Nanobody variants designed against a DUF2283 domain-containing protein

The target was a DUF2283 domain-containing protein from an Acidimicrobiia bacterium.

Target sequence: MIFSYDYDADALYIEITDSPVARTRQFDEGTMVDLDESGEVVGIEVLRPARAWPLKVIRASYELPDGDARILDSLWAQDPPRPYPFTRPPAFVS

Starting nanobody, numbered sequentially along the chain: QVQLVESGGGLVQAGGSLRLSCAASGFPFSNPPRAWYRQAPGKEREWVAAILRSGGGTRYADSVKGRFTISRDNAKNTVYLQMNSLKPEDTAVYYCNVNYWYVDGPPEDYWGQGTQVTVSA

Predicted structure:
Amino acid sequence: MIFSYDYDADALYIEITDSPVARTRQFDEGTMVDLDESGEVVGIEVLRPARAWPLKVIRASYELPDGDARILDSLWAQDPPRPYPFTRPPAFVS
Amino acid sequence: QVQLVESGGGLVQAGGSLRLSCAASGFPFSNPPRAWYRQAPGKEREWVAAILRSGGGTRYADSVKGRFTISRDNAKNTVYLQMNSLKPEDTAVYYCNVNYWYVDGPPEDYWGQGTQVTVSA
């Protein structure tokens, strides 16, 4: 599982697989799920990932690999959530 | 190995247009989300625009909204910045950025070498 984050847009991508994206389903204004041709999750796009976004609804709608699902639940179980890093690394602030 | 390569910069008169390209290769997943940043001499690097991997929206700094358009060609793993109605204050080195990490690893910040955009009055 790989994270990609744009600090200034506050936009996170969570990659589950490297399969081609066949379609995208929007869950709310800032939450999208990418699906492959078979309907399996490729990744999740989340704007402002520190907010309460619908991770539990997504997990109820799609089967994620058990290891990945447990990690995501753990990272977003905290208040505020800490899917490291939400804060820009010091090397960029130069 | 990971690479980001910017191209398309140059000298243009005010009111002109340029199209920048950011080609990505060697990333552990295809078509990573990309951001454009710019840095003018003596100023801090500033965010310009971002595009999500797929299906998602685009985001722009207020200073470029309506003049710049970010787009992608997933077959080429390339992101474009179309810059229209250029002004002298758009003069800067433009950088492409990707930040990613494995769930058990540190975050890694990748930058291209930059491409110079010069807008003359």

No experiments informed this work; all structures and binding effects were predicted by computation.

The first variant combined Pro33Tyr in CDR1 with Trp101Tyr and Val103Ile in CDR3, and was disfavored by the calculation. Neither it nor the starting nanobody could be placed reliably on the target, so contacts offered no explanation. The start remained the incumbent.

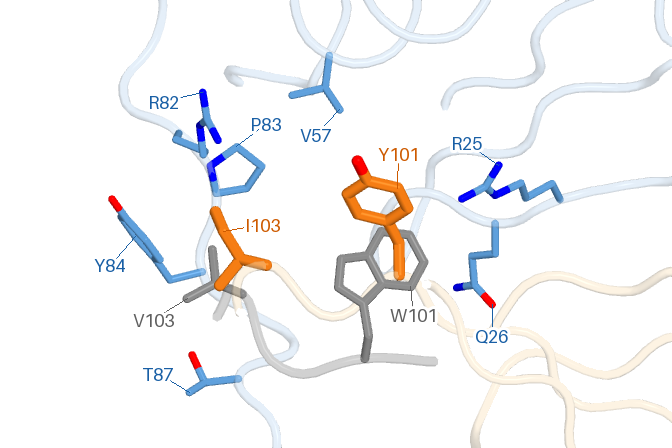
Trp101Tyr and Val103Ile, with the old binder overlaid on the new pose, showing old side chains in gray, new ones in orange and target residues, including Arg82, Pro83 and Tyr84, in blue. The close-ups each come from a single predicted structure, whose polar contacts are dashed; the text goes by what most predictions agree on, which may be fewer bonds.

Pro32Ala and Pro33Ile in CDR1, with Tyr102Met in CDR3, were predicted to boost binding greatly, and this variant became the incumbent. A defined pose emerged: Ile33 packed against target Ala11, Leu12 and Tyr13 and formed a backbone hydrogen bond to target Ser4. Ala32 grazed that serine, and Met102 rested on target Ile2. Replacing prolines restores backbone NH groups and flexibility, which may have helped CDR1 fit, although no substitution was isolated.

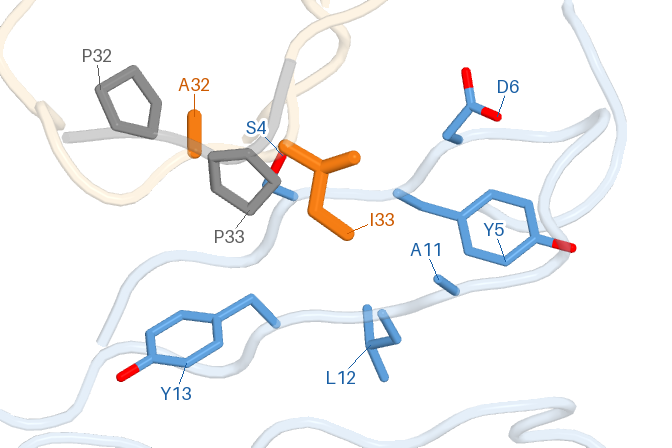
Pro33Ile and Pro32Ala, with target Ser4, Ala11, Leu12 and Tyr13.

Met102Ser left predicted binding essentially unchanged and was not adopted. Packing on target Ile2 gave way to glancing contact with Met1 and Ile2, and binder Asn99 lost a hydrogen bond to the target Tyr5 backbone. Neither interaction appeared essential.

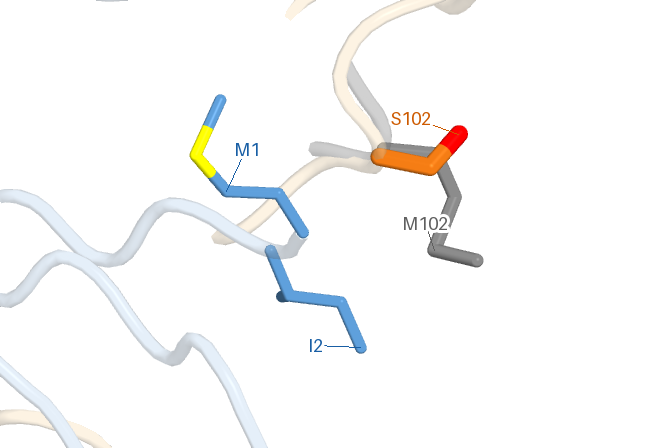
Met102Ser, with target Met1 and Ile2.

Tyr100Asp in CDR3 came out far behind in the prediction. The tyrosine had lain against target Ile2 and Ser4, whereas the variant had no reliable pose. A short, charged side chain was probably a poor partner for the nonpolar isoleucine.

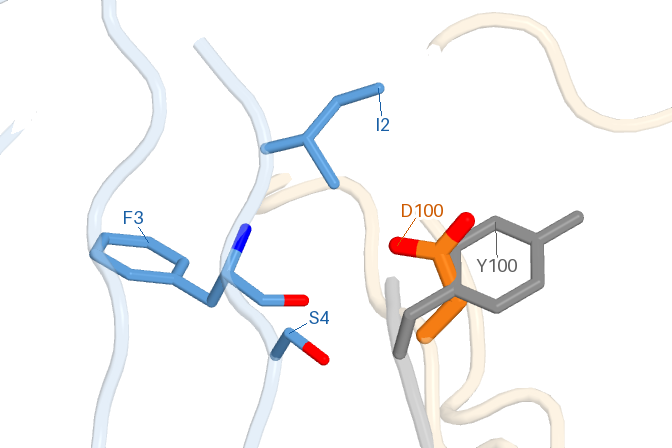
Tyr100Asp, with target Ile2, Phe3 and Ser4.

A variant with Phe29Ser in CDR1, Arg53Tyr in CDR2 and Val98Phe in CDR3 was less likely to bind, by the model. Ser29 gained a hydrogen bond to target Glu15, but Tyr53 kept only the packing on target Val21, giving up arginine's contact with Tyr13 and backbone hydrogen bond to Glu45. Phe98 lost valine's faint contact with target Ser4. Binder Asn31, Leu52 and Val103 also shed contacts, suggesting a disturbance across the loops.

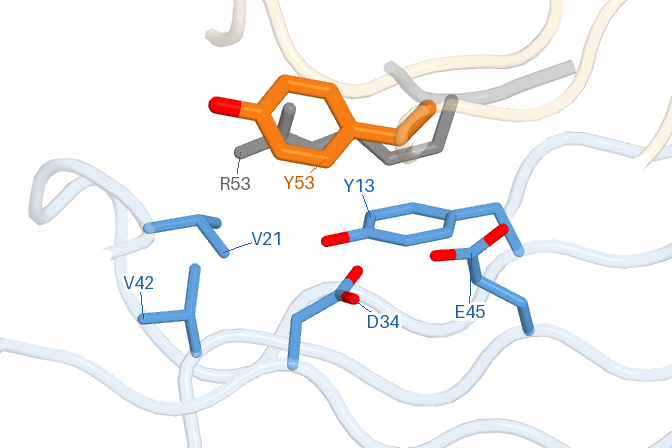
Arg53Tyr, with target Tyr13, Val21 and Glu45.

Trp101Ser was predicted to diminish binding. Serine preserved the backbone pairing with target Phe3, but the indole's packing on target Phe3, Tyr5 and Pro85 vanished, as did the Asn99 bond to the target Tyr5 backbone. This cluster of rings apparently needed a broad side chain to cover it.

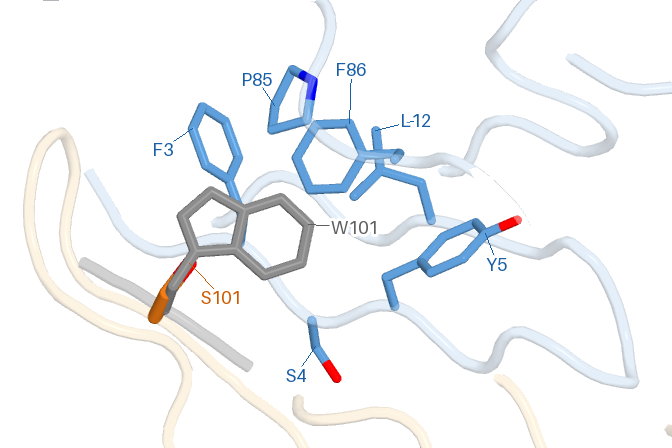
Trp101Ser, with target Phe3, Tyr5 and Pro85.

Together, Phe29Asp, Arg53Phe and Trp101Leu were far inferior by the score. No dependable pose remained. The substitutions removed side chains that had packed on target Tyr13 and Val21 (Arg53) and on the ring cluster (Trp101), and added a charge to CDR1; their individual costs could not be separated.

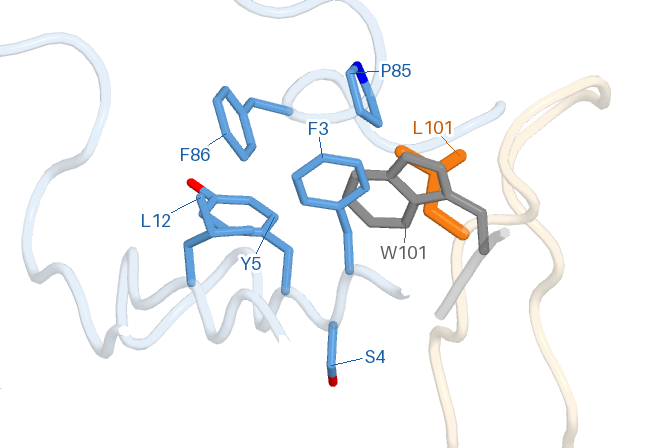
Trp101Leu, with the variant overlaid on the earlier design's pose, beside target Phe3, Tyr5 and Pro85.

The calculation strongly disfavored Ile33Thr, Tyr100Phe and Met102Ser in combination, and the pose became uncertain. Because Met102Ser alone had been neutral, the other substitutions or their interplay were implicated. Threonine, smaller and more polar than isoleucine, may have covered target Ala11, Leu12 and Tyr13 poorly.

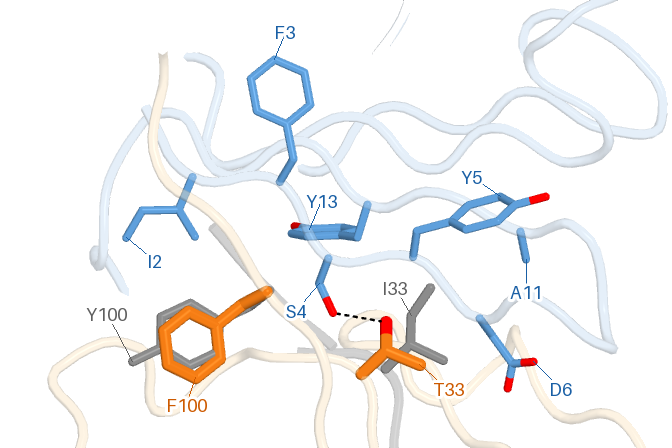
Ile33Thr and Tyr100Phe, with target Ile2, Ser4, Ala11 and Tyr13.

Trp101Leu alone came out behind in the prediction. Like serine, leucine kept the backbone pairing with target Phe3 while the ring packing and the Asn99 bond were lost, so hydrophobicity alone seemed insufficient. The deficit was smaller than when Phe29Asp and Arg53Phe accompanied it, implying that one or both had added a cost.

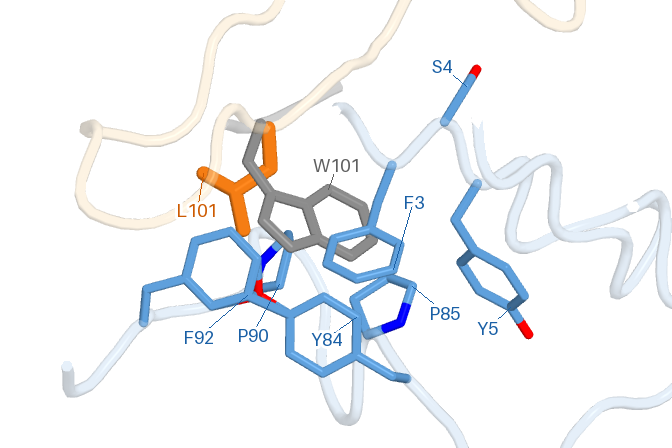
Trp101Leu, with target Phe3, Tyr5 and Pro85.

Phe29His was predicted to diminish binding sharply and left no trustworthy pose. Phe29 had made no persistent target contact, so the contacts did not explain this result. The phenyl ring may have supported the shape of CDR1.

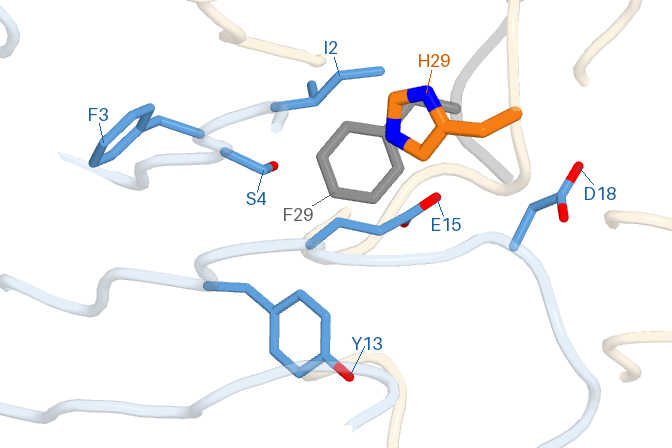
Phe29His, with target Ile2, Ser4, Tyr13 and Glu15.

Val103Ala was superior by the score and became the incumbent. Alanine retained valine's backbone pairing with target Met1 and packing on Met1 and Phe3, but no longer reached target Ile71; binder Arg53 also left target Val21. These losses did not account for the gain, though a smaller side chain may have let CDR3 settle more easily.

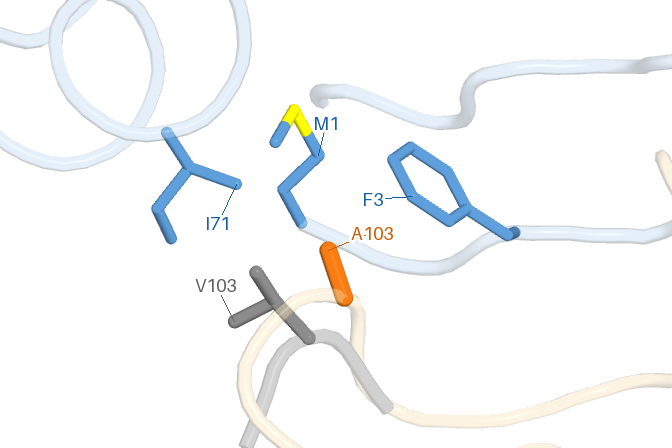
Val103Ala, with target Met1, Phe3 and Ile71.

Ser54Leu in CDR2, with Met102Thr and Asp109Asn in CDR3, made the nanobody much less likely to bind, by the model. Ser54 had hydrogen-bonded to target Asp34 and, through its backbone, to Glu45. Leucine, lacking a hydroxyl, engaged neither, and binder Gly55 and Asn31 lost their bonds to target Glu45 and Glu15, respectively. Thr102 only brushed target residues 1 to 3. New packing, including Asn109 on target Pro89, apparently failed to offset the polar losses.

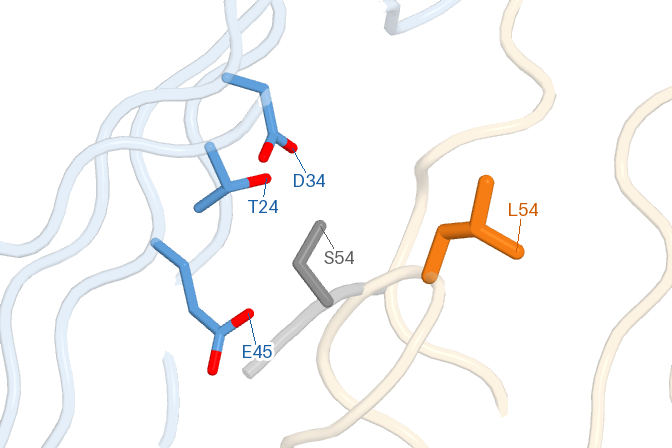
Ser54Leu, with target Thr24, Asp34 and Glu45.

The variant carrying Ser54Gly, Gly55Leu and Val98Thr finished far behind in the prediction. Gly54 kept the backbone bond to target Glu45 but lost the bond to Asp34, while Leu55 traded its Glu45 bond for packing on target Thr24. Thr98, like valine, only skimmed target Ser4. The weakened hold of CDR2 on the acidic residues was a plausible cause.

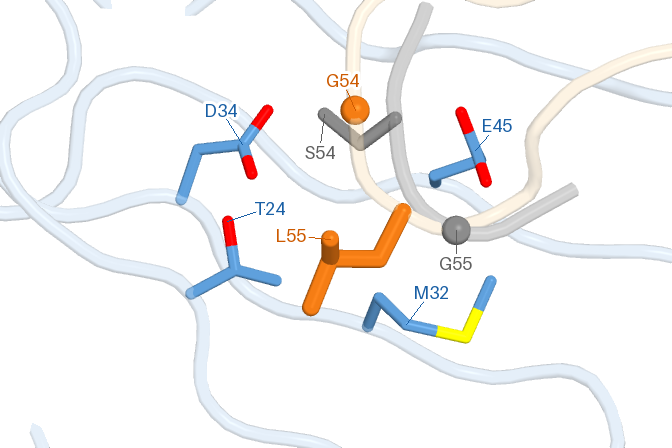
Ser54Gly and Gly55Leu, with target Thr24, Asp34 and Glu45.

Gly56Lys, Tyr100Val and Trp101Ile were heavily disfavored by the calculation. Despite its complementary charge, Lys56 made no lasting target contact, and the backbone bonds from binder positions 55 and 56 to target Glu45 disappeared. Val100 lost tyrosine's packing on target Ile2 and hydrogen bond to Glu15. Ile101 kept its backbone pairing and contact with target Phe86, but not the packing on Phe3 and Tyr5. Either loop could have been responsible.

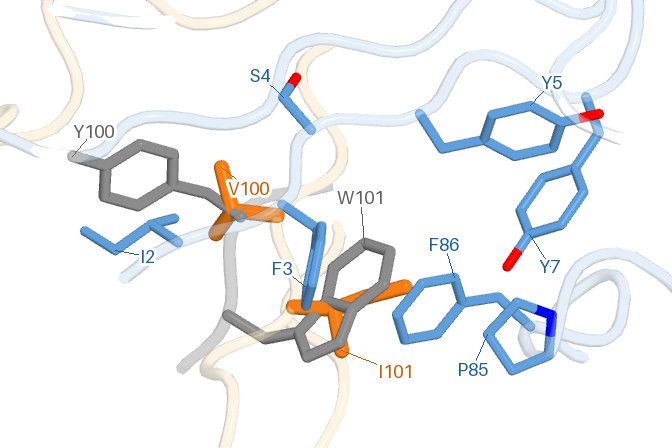
Trp101Ile and Tyr100Val, with target Ile2, Phe3, Tyr5 and Phe86.

Pro28Thr in CDR1, Tyr100Phe and Asp109Gly were predicted to boost binding, yielding a new incumbent. Binder positions 28 and 109 had no stable target contact before or after. Phe100 gave up the hydrogen bond to target Glu15 but packed on Ile2 and Ser4. Binder Phe29 now lay against target Ile2, Ser4 and Tyr13, while Asn31 released Glu15. Broader aromatic packing may have outweighed the lost polar contacts, although no substitution could be credited alone. The tolerance of Phe100 here pointed to Ile33Thr as the likelier liability in their earlier combination.

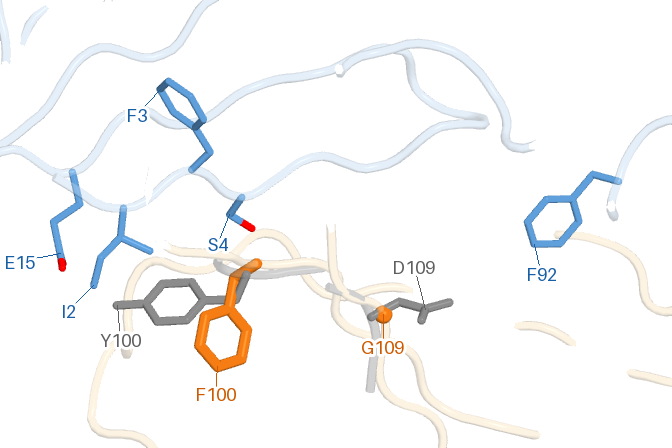
Tyr100Phe and Asp109Gly, with target Ile2, Ser4 and Glu15.

Ile33Tyr, with Asn97Lys and Asn99Val in CDR3, was markedly inferior by the score, and no reliable pose was found. Asn97 had only grazed target Asp6, but Asn99 had hydrogen-bonded to target Ser4 and Tyr5 and packed on Tyr7. Valine cannot form side-chain hydrogen bonds, and tyrosine may have crowded the site that held Ile33; either could have contributed.

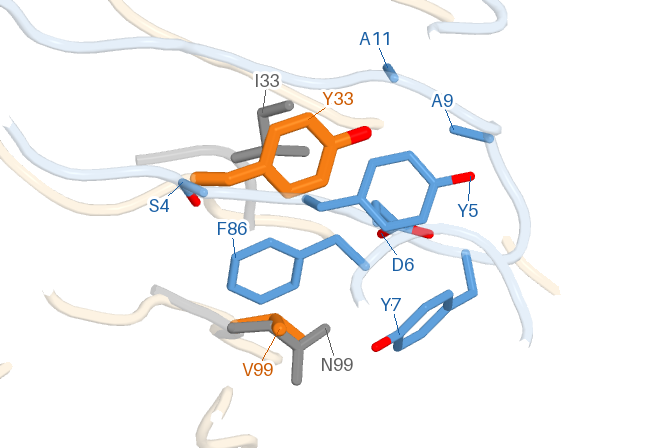
Ile33Tyr and Asn99Val, with target Ser4, Tyr5, Tyr7 and Ala11.

The best design overall carried Pro28Thr, Pro32Ala, Pro33Ile, Tyr100Phe, Tyr102Met, Val103Ala and Asp109Gly. It came out far ahead of the start in the prediction, with a confidently modelled interface.

Final sequence: QVQLVESGGGLVQAGGSLRLSCAASGFTFSNAIRAWYRQAPGKEREWVAAILRSGGGTRYADSVKGRFTISRDNAKNTVYLQMNSLKPEDTAVYYCNVNFWMADGPPEGYWGQGTQVTVSA

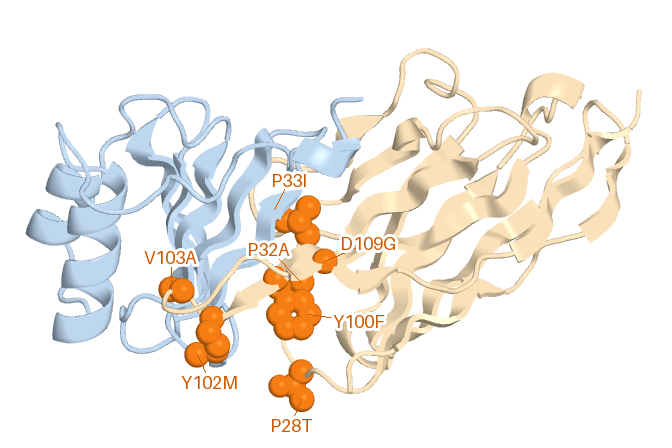
The final complex, with the target in pale blue, the binder in pale orange and side chains differing from the start as orange spheres.

Overall, the predictions favored a CDR3 whose backbone paired with target Met1, Phe3 and Tyr5 through binder Ala103, Trp101 and Asn99. They preferred tryptophan at binder position 101 over the target's ring cluster, an aromatic residue at 100 against target Ile2, and alanine over valine at 103, while position 102 tolerated serine. In CDR1, the favored designs had Ile33 on target Ala11, Leu12 and Tyr13, and retained Phe29. In CDR2, they kept Arg53, Ser54, Gly55 and Gly56, whose backbone bonded to target Glu45, and framework Tyr37 and Trp47 met target Asp8. The calculations argued against a smaller side chain at binder position 101, aspartate at 100 and histidine at 29 and, less directly because they were tested only in combination, against bulky residues at 54 to 56 or replacing Ile33 or Asn99.